# Fitting a Minibinder to a HicB Antitoxin

A tryptophan sits on a loop of our target, offering a broad aromatic face between a set of strands and a helix. The target is a type II toxin-antitoxin system HicB family antitoxin from Bacteroidales, and its partner is a helical minibinder of 94 residues.

Target sequence: MKKKVKAIISKSDTGFVIMMEGFDWAMSYGDTLEEAKADFENFPQEYIEMSKEAGKEIPPELNNGELEFEYVYDLSGFFKQFPFISATALAKRLGINEGLMRRYKSGCAPVGEMQKKKILDGVHAIGKELLSVQF

Starting binder: SQASRALKGWLDEVKEAAGDGAEELKEEIRRLERFLGELQELDAQGGLDPEEEAAVDEETLNRIGKMQQFVVKNNYDVFLKTARTFQRAVVALN

Backbone model:
Amino acid sequence: MKKKVKAIISKSDTGFVIMMEGFDWAMSYGDTLEEAKADFENFPQEYIEMSKEAGKEIPPELNNGELEFEYVYDLSGFFKQFPFISATALAKRLGINEGLMRRYKSGCAPVGEMQKKKILDGVHAIGKELLSVQF
Amino acid sequence: SQASRALKGWLDEVKEAAGDGAEELKEEIRRLERFLGELQELDAQGGLDPEEEAAVDEETLNRIGKMQQFVVKNNYDVFLKTARTFQRAVVALN
């Protein structure tokens, strides 16, 4: 049986980082999300092969490489980049629970794919409104 | 020791990949160099029992892991060049 494990995606200035929840040593990077995912999904087998070569016990967290990843997002970096955006105000605008959005800002709650898309689409819509502002 | 060898092997590659140009990594590299010196002093003194050696391995592993997390977020080129040696260090200490 495959073990379900969260894989946490962050956007950096130069690309995408993915880390495995529950196994601090799993790190990957890619210029695109697809490249980062491909690199990340190869990690368990590579680590297991190295463990065998070194005569080391295979960490049980890797479930012998039988893992299914649930990709989630850490959006705290977005709020650091745009400190003038109120999490409460953005949540109200997007119809998202204000307490939950504050947890996204602090990095305490992961963001699922559907919620990430909702937030991203909302941010893009706000950007279009801003471009239309006149003085 | 296994700790000092793993740290030195990986840290040497971090320093080589960073060169003179990776300013954001310099303070973290200095901190790890000081820790490596401490490990080398422990190696020279000898006398650690297995439980003490395990504690040193765990601390070394945690420091290497935290630094590599910092590297992957701040310097892609250094991360790529050191990722394989990082995996070897983790396997050795874990």

Nothing here is measured in an experiment; structures and binding effects alike are computed predictions.

That tryptophan is W25, touched at the start by binder L61, F86 and V90. The binder's helix 3 meets target strand residues V17, M19, M27 and Y29, while helix 4 runs from the strands to target Y47 and M50. Each candidate makes replacements in the current lead, the best binder so far.

## The edge of the site and the helix 4 face

Problem: Is the candidate with Q to D at position 2 predicted to bind less well than the starting design?

Solution: No, it is predicted to bind better, and becomes the current lead. Binder Q2, in helix 1, only grazes target K56, and D2 has no lasting contact. Elsewhere, binder K73 gains contact with target M19. Aspartate often stabilizes the start of a helix, but the contacts leave the cause open.

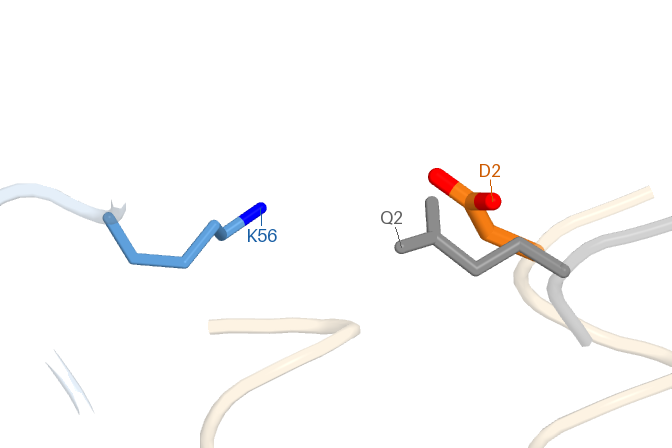
Q to D at position 2 near target K56, with the old side chain gray, the new one orange and target residues blue. In every panel, a dashed line is a polar contact in that particular model; only those that persist from model to model count as bonds in the text.

Problem: Give me a call on F to Y at position 86 with V to S at position 91: keep, cut, or indifferent?

Solution: Cut; predicted binding worsens sharply. In the lead's helix 4, F86 lies against target W25 and M27, and V91 nestles among target Y47, M50, S51 and K56. The candidate cannot be placed reliably. Both replacements bring hydroxyls to largely nonpolar surfaces, so either could be responsible.

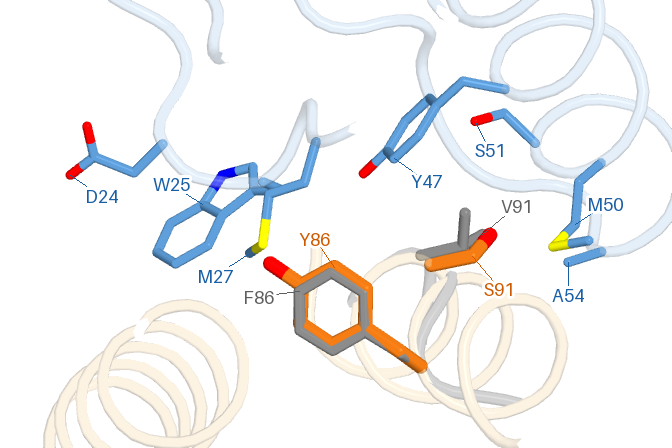
F to Y at position 86 and V to S at position 91, overlaid on the earlier pose near target W25, M27, Y47 and M50.

Problem: In what direction, if any, would Q to I at position 69 with N to R at position 94 move binding?

Solution: Far downward, by prediction. Binder Q69, in helix 3, touches target M19 and M27 and hydrogen-bonds to the backbone of target D24. The binder's last residue, N94, hydrogen-bonds to target Y47. No dependable complex emerges, perhaps because one or both amides matter.

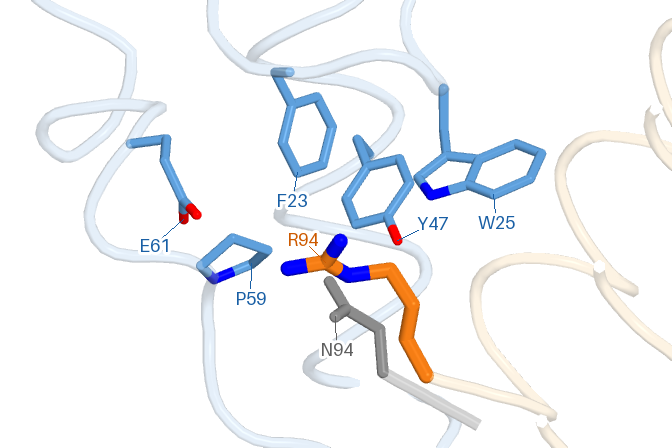
N to R at position 94, near target F23, W25 and Y47.

Problem: Pick the word for binding after F to D at position 79 with Q to L at position 87: stronger or weaker?

Solution: Much weaker, the prediction says. On helix 4, F79 covers target M27, S28 and Y29, while Q87 meets target F43 and M50. The candidate's placement is uncertain. A charge on that strand surface is plausibly costly, though the pairing prevents assigning blame.

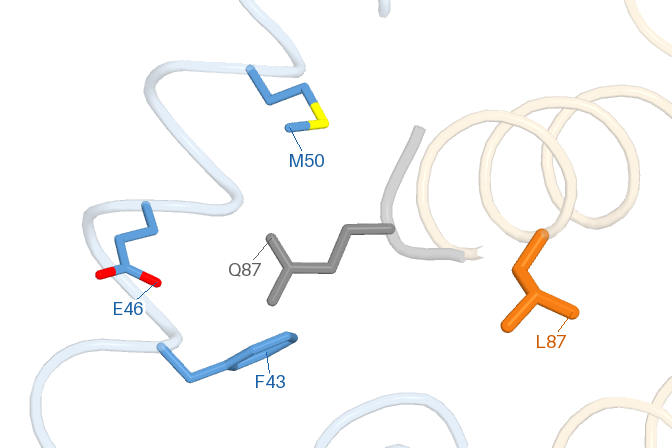
Q to L at position 87, overlaid on the earlier pose beside target F43, E46 and M50.

Problem: I need a binder at least as good as the current lead. Does F to I at position 86 with V to G at position 90 clear that bar?

Solution: No, it is predicted to fall far short. Binder F86 and V90 share target W25, and V90 also reaches target Y47. No convincing arrangement remains. Both replacements remove nonpolar surface, and glycine may also loosen helix 4.

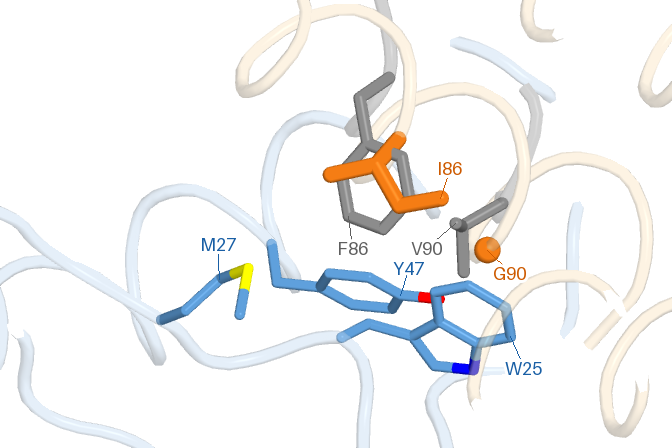
F to I at position 86 and V to G at position 90, with target W25, M27 and Y47.

Problem: Does the candidate with R to F at position 88 bind less well than the current lead?

Solution: Yes, far less well in the prediction. Binder R88 only brushes target M50, which hardly explains why the candidate has no reliable placement. Perhaps this peripheral spot on helix 4 prefers a charged, water-friendly side chain.

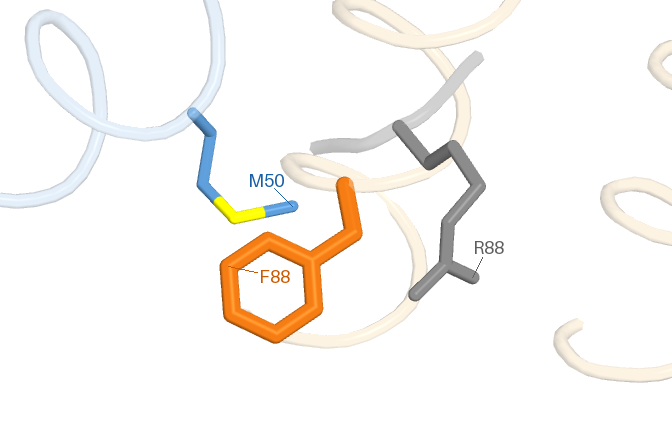
R to F at position 88, beside target M50.

Problem: Keep, cut, or indifferent: what is your call on V to Q at position 91?

Solution: Cut; computed binding worsens greatly. Binder V91 fits among target Y47, M50, S51 and K56, whereas Q91 yields no trustworthy complex. Together with the earlier serine, this suggests a niche for a compact, nonpolar side chain.

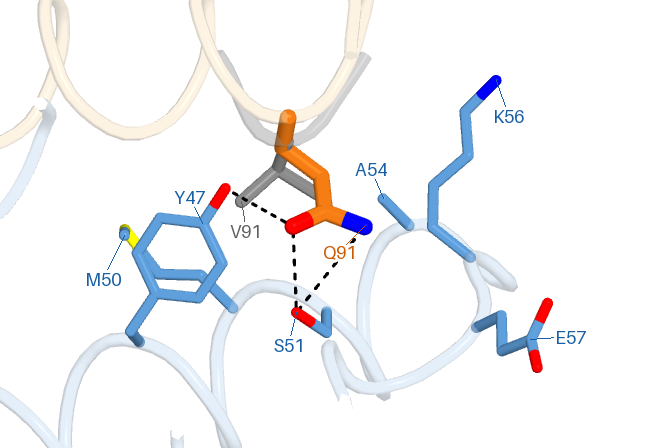
V to Q at position 91, among target Y47, M50, S51 and K56.

## Around the target's tryptophan

Problem: Which way, if any, would V to I at position 90 move binding?

Solution: Downward, as modelled. Binder I90 touches the same target residues as V90, W25 and Y47, so no lost contact explains the decline. One extra carbon may crowd the space beside those rings.

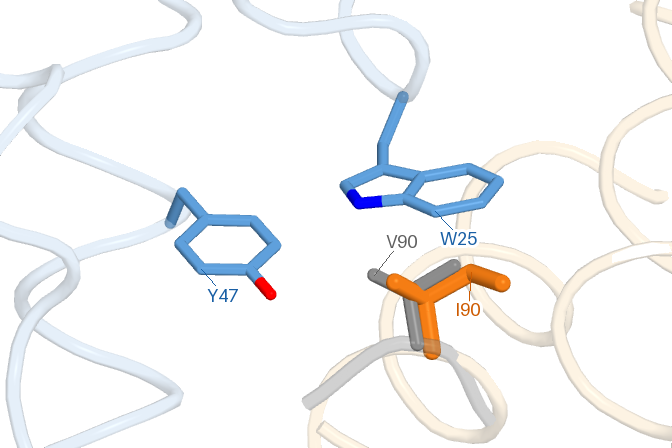
V to I at position 90, with target W25 and Y47.

Problem: Stronger or weaker: which describes binding with F to M at position 86?

Solution: Weaker, by a large predicted margin. Binder F86 rests on target W25 and M27, and with M86 the docking becomes uncertain. Methionine is also hydrophobic, so the flat shape of the ring probably matters.

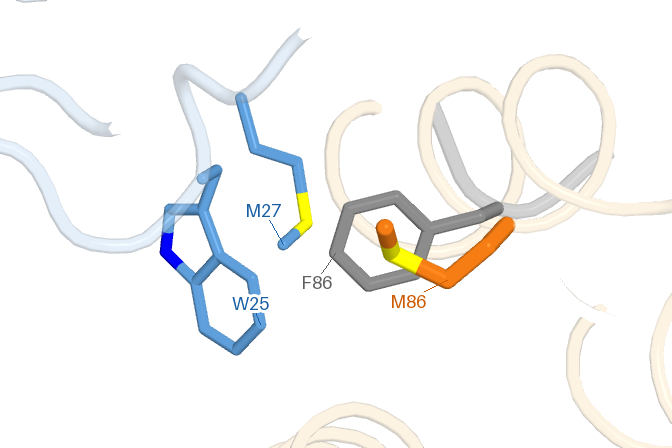
F to M at position 86, against target W25 and M27.

Problem: I need to at least match the current lead. Does F to Y at position 86, on its own, manage that?

Solution: No, predicted binding falls far short. Y86 keeps target M27 but loses W25. Binder K73 also lets go of target M19, and binder F79 of target S28. The site apparently cannot accommodate the added hydroxyl, which could suffice to explain the earlier paired result.

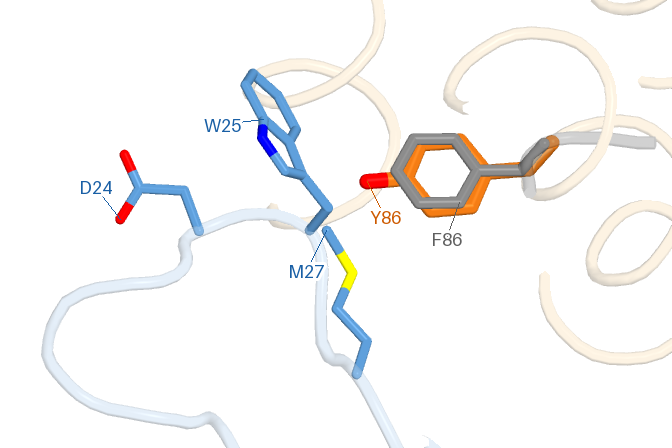
F to Y at position 86, near target D24, W25 and M27.

## The strands and the neighboring helix 4 contacts

Problem: Does the candidate with K to F at position 73 bind less well than the current lead?

Solution: No, it is predicted to bind better, and F73 is carried forward. From helix 3, K73 reaches only target M19, while F73 spreads over S10, V17 and M19. A ring likely suits this mostly nonpolar patch better than a charged chain. Meanwhile, binder Q87 gains target Y47, and binder Q69 loses its hydrogen bond to target D24.

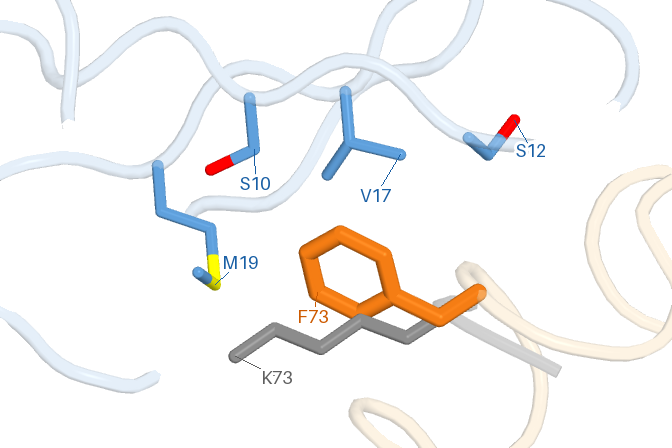
K to F at position 73, with target S10, S12, V17 and M19.

Problem: Give me a call on Q to M at position 69: keep, cut, or indifferent?

Solution: Cut; expected binding worsens severely. Binder Q69 lies against target M19 and M27, yet a third methionine gives no dependable complex. Those contacts do not explain the loss. Since the earlier candidate containing I69 also fares badly, the polar amide may be important.

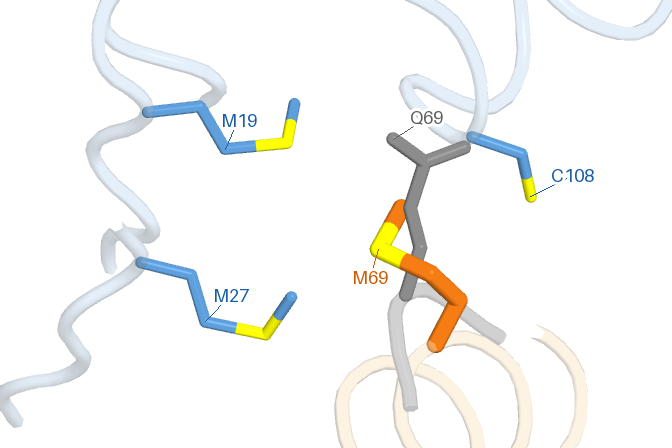
Q to M at position 69, near target M19, M27 and C108.

Problem: In what direction, if any, would F to G at position 73 move binding?

Solution: Steeply downward, by computation. Glycine removes the ring covering target S10, V17 and M19, and the binder's placement becomes unreliable. Lost packing and a floppier helix 3 are both plausible causes.

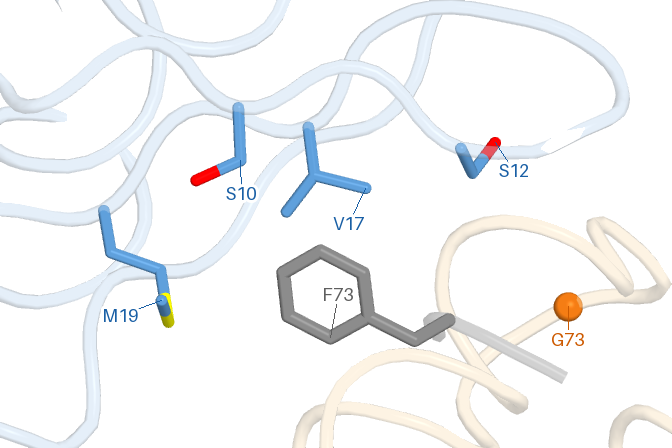
F to G at position 73, overlaid on the earlier pose by target S10, V17 and M19.

Problem: Pick the word for binding with V to F at position 72: stronger or weaker?

Solution: Far weaker, as predicted. Binder V72 sits against target V17, and F72 produces no credible fit. The ring that helps one position along is probably too bulky here.

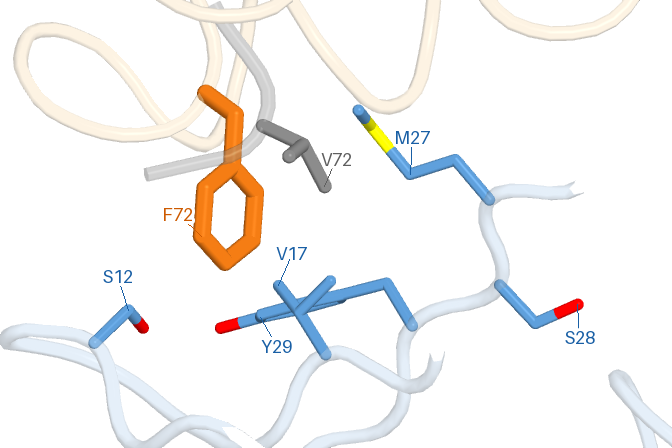
V to F at position 72, near target V17, M27 and Y29.

Problem: The current lead sets the bar. Does V to F at position 90 clear it?

Solution: No, modelled binding falls far below it. Binder V90 fits against target W25 and Y47, while F90 leaves the complex unresolved. Isoleucine hurts and phenylalanine hurts more, which suggests a size limit.

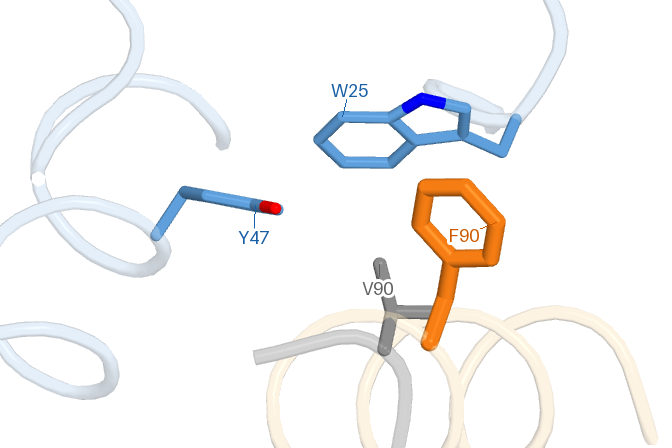
V to F at position 90, beside target W25 and Y47.

Problem: Does N to L at position 62 with F to V at position 79 give a candidate that binds less well than the current lead?

Solution: Yes, it is expected to bind much less well. Binder N62 merely skims target W25, whereas F79 spans target M27, S28 and Y29. No reliable arrangement survives. Losing the ring is the likelier cause, but position 79 is not tested alone.

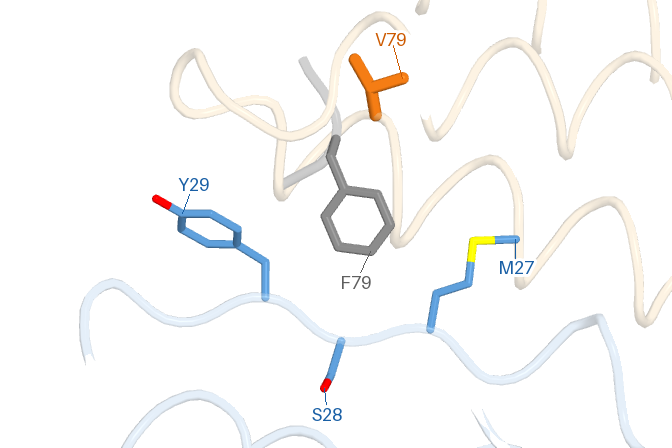
F to V at position 79, overlaid on the earlier pose along target M27, S28 and Y29.

## Along helix 3 and into helix 4

Problem: What is your call on K to L at position 66 with Y to P at position 76: keep, cut, or indifferent?

Solution: Keep; predicted binding improves, and both replacements join the current lead. Binder K66 has no persistent partner, while L66 lightly touches target Q115. Binder Y76 contacts target T14 and Y29, and P76 retains only Y29. Proline can suit the beginning of a helix, here helix 4, but neither replacement can claim the credit alone.

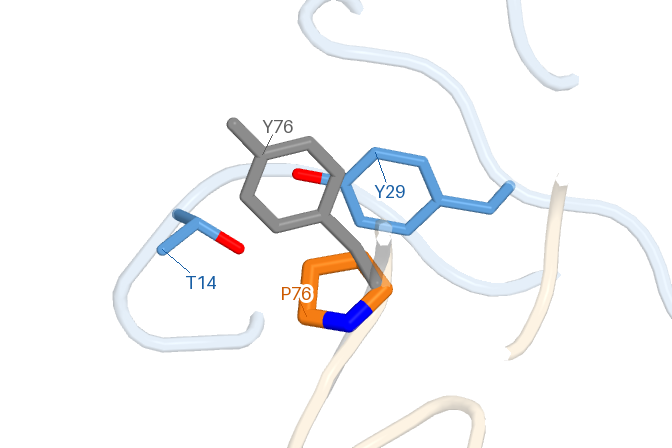
Y to P at position 76 near target T14 and Y29, with the old binder overlaid on the new pose.

Problem: Which way, if any, would L to A at position 61 with R to A at position 84 move binding?

Solution: Neither way; predicted binding stays about level, and the lead is unchanged. A61 still touches target W25, now joined by binder I64, while position 84 nearly loses target M50. Binder Q87, V90 and N94 lose target Y47, and N94 instead hydrogen-bonds to the backbone of target E57. The gains may offset the losses.

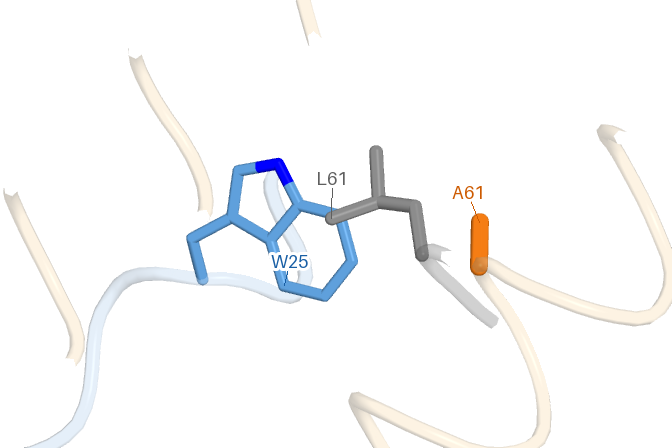
L to A at position 61, beside target W25.

Problem: Stronger or weaker: which fits binding with G to T at position 65?

Solution: Neither; it is computed to be about equal, so the lead keeps G65. That glycine scarcely reaches target W25 and M27, whereas T65 rests against D24 and W25. Binder Q87 also gains a hydrogen bond to the backbone of target E46. Added contacts do not guarantee a better prediction.

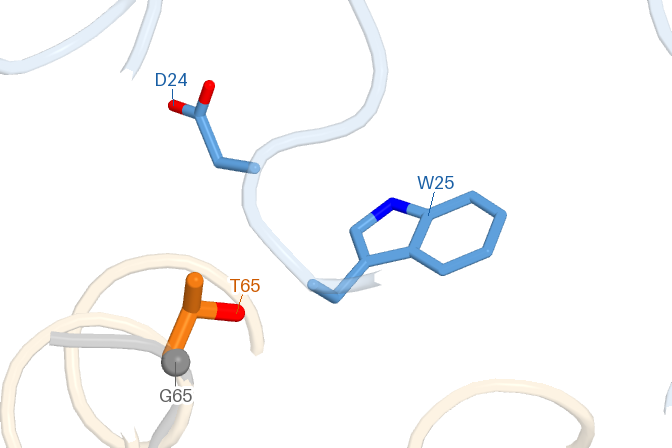
G to T at position 65, with target D24 and W25.

## The whole interface

The best design overall carries Q to D at position 2, K to L at position 66, K to F at position 73 and Y to P at position 76. It is predicted to bind far better than the start.

Final binder: SDASRALKGWLDEVKEAAGDGAEELKEEIRRLERFLGELQELDAQGGLDPEEEAAVDEETLNRIGLMQQFVVFNNPDVFLKTARTFQRAVVALN

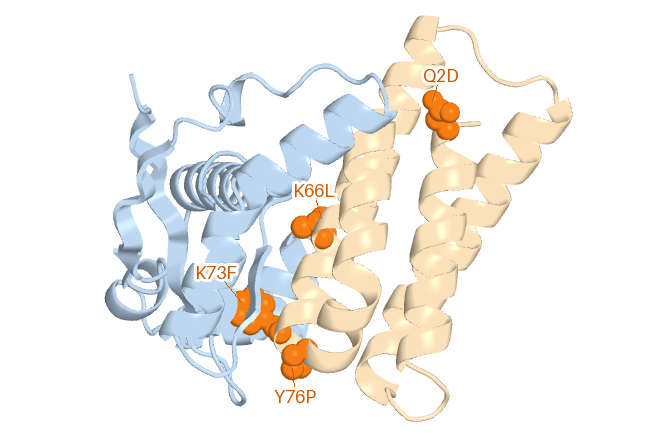
The final complex, with the target pale blue, the binder pale orange and side chains that differ from the start as orange spheres.

In this confidently modelled complex, binder F73 touches target S10 and V17 along with R103, A109 and P110. Hydrogen bonds link binder E28, N74 and Q69 to target N97, R103 and the P110 backbone, respectively.

So what does this target want? On binder helix 4, the predictions favor phenylalanine at 86 against target W25 and M27, compact valines at 90 and 91 beside target Y47, and arginine over phenylalanine at 88. Across the target's strands, they favor glutamine at binder position 69, valine at 72 and phenylalanine at 73. Support for binder F79, L66 and P76 comes from paired replacements, while positions 61, 65 and 84 appear more forgiving.

The predictions disfavor extra bulk at binder positions 72 and 90, a polar side chain at 91, a hydroxyl or flexible chain at 86, methionine at 69 and glycine at 73. They favor hydrophobic surface where its size and shape match the target.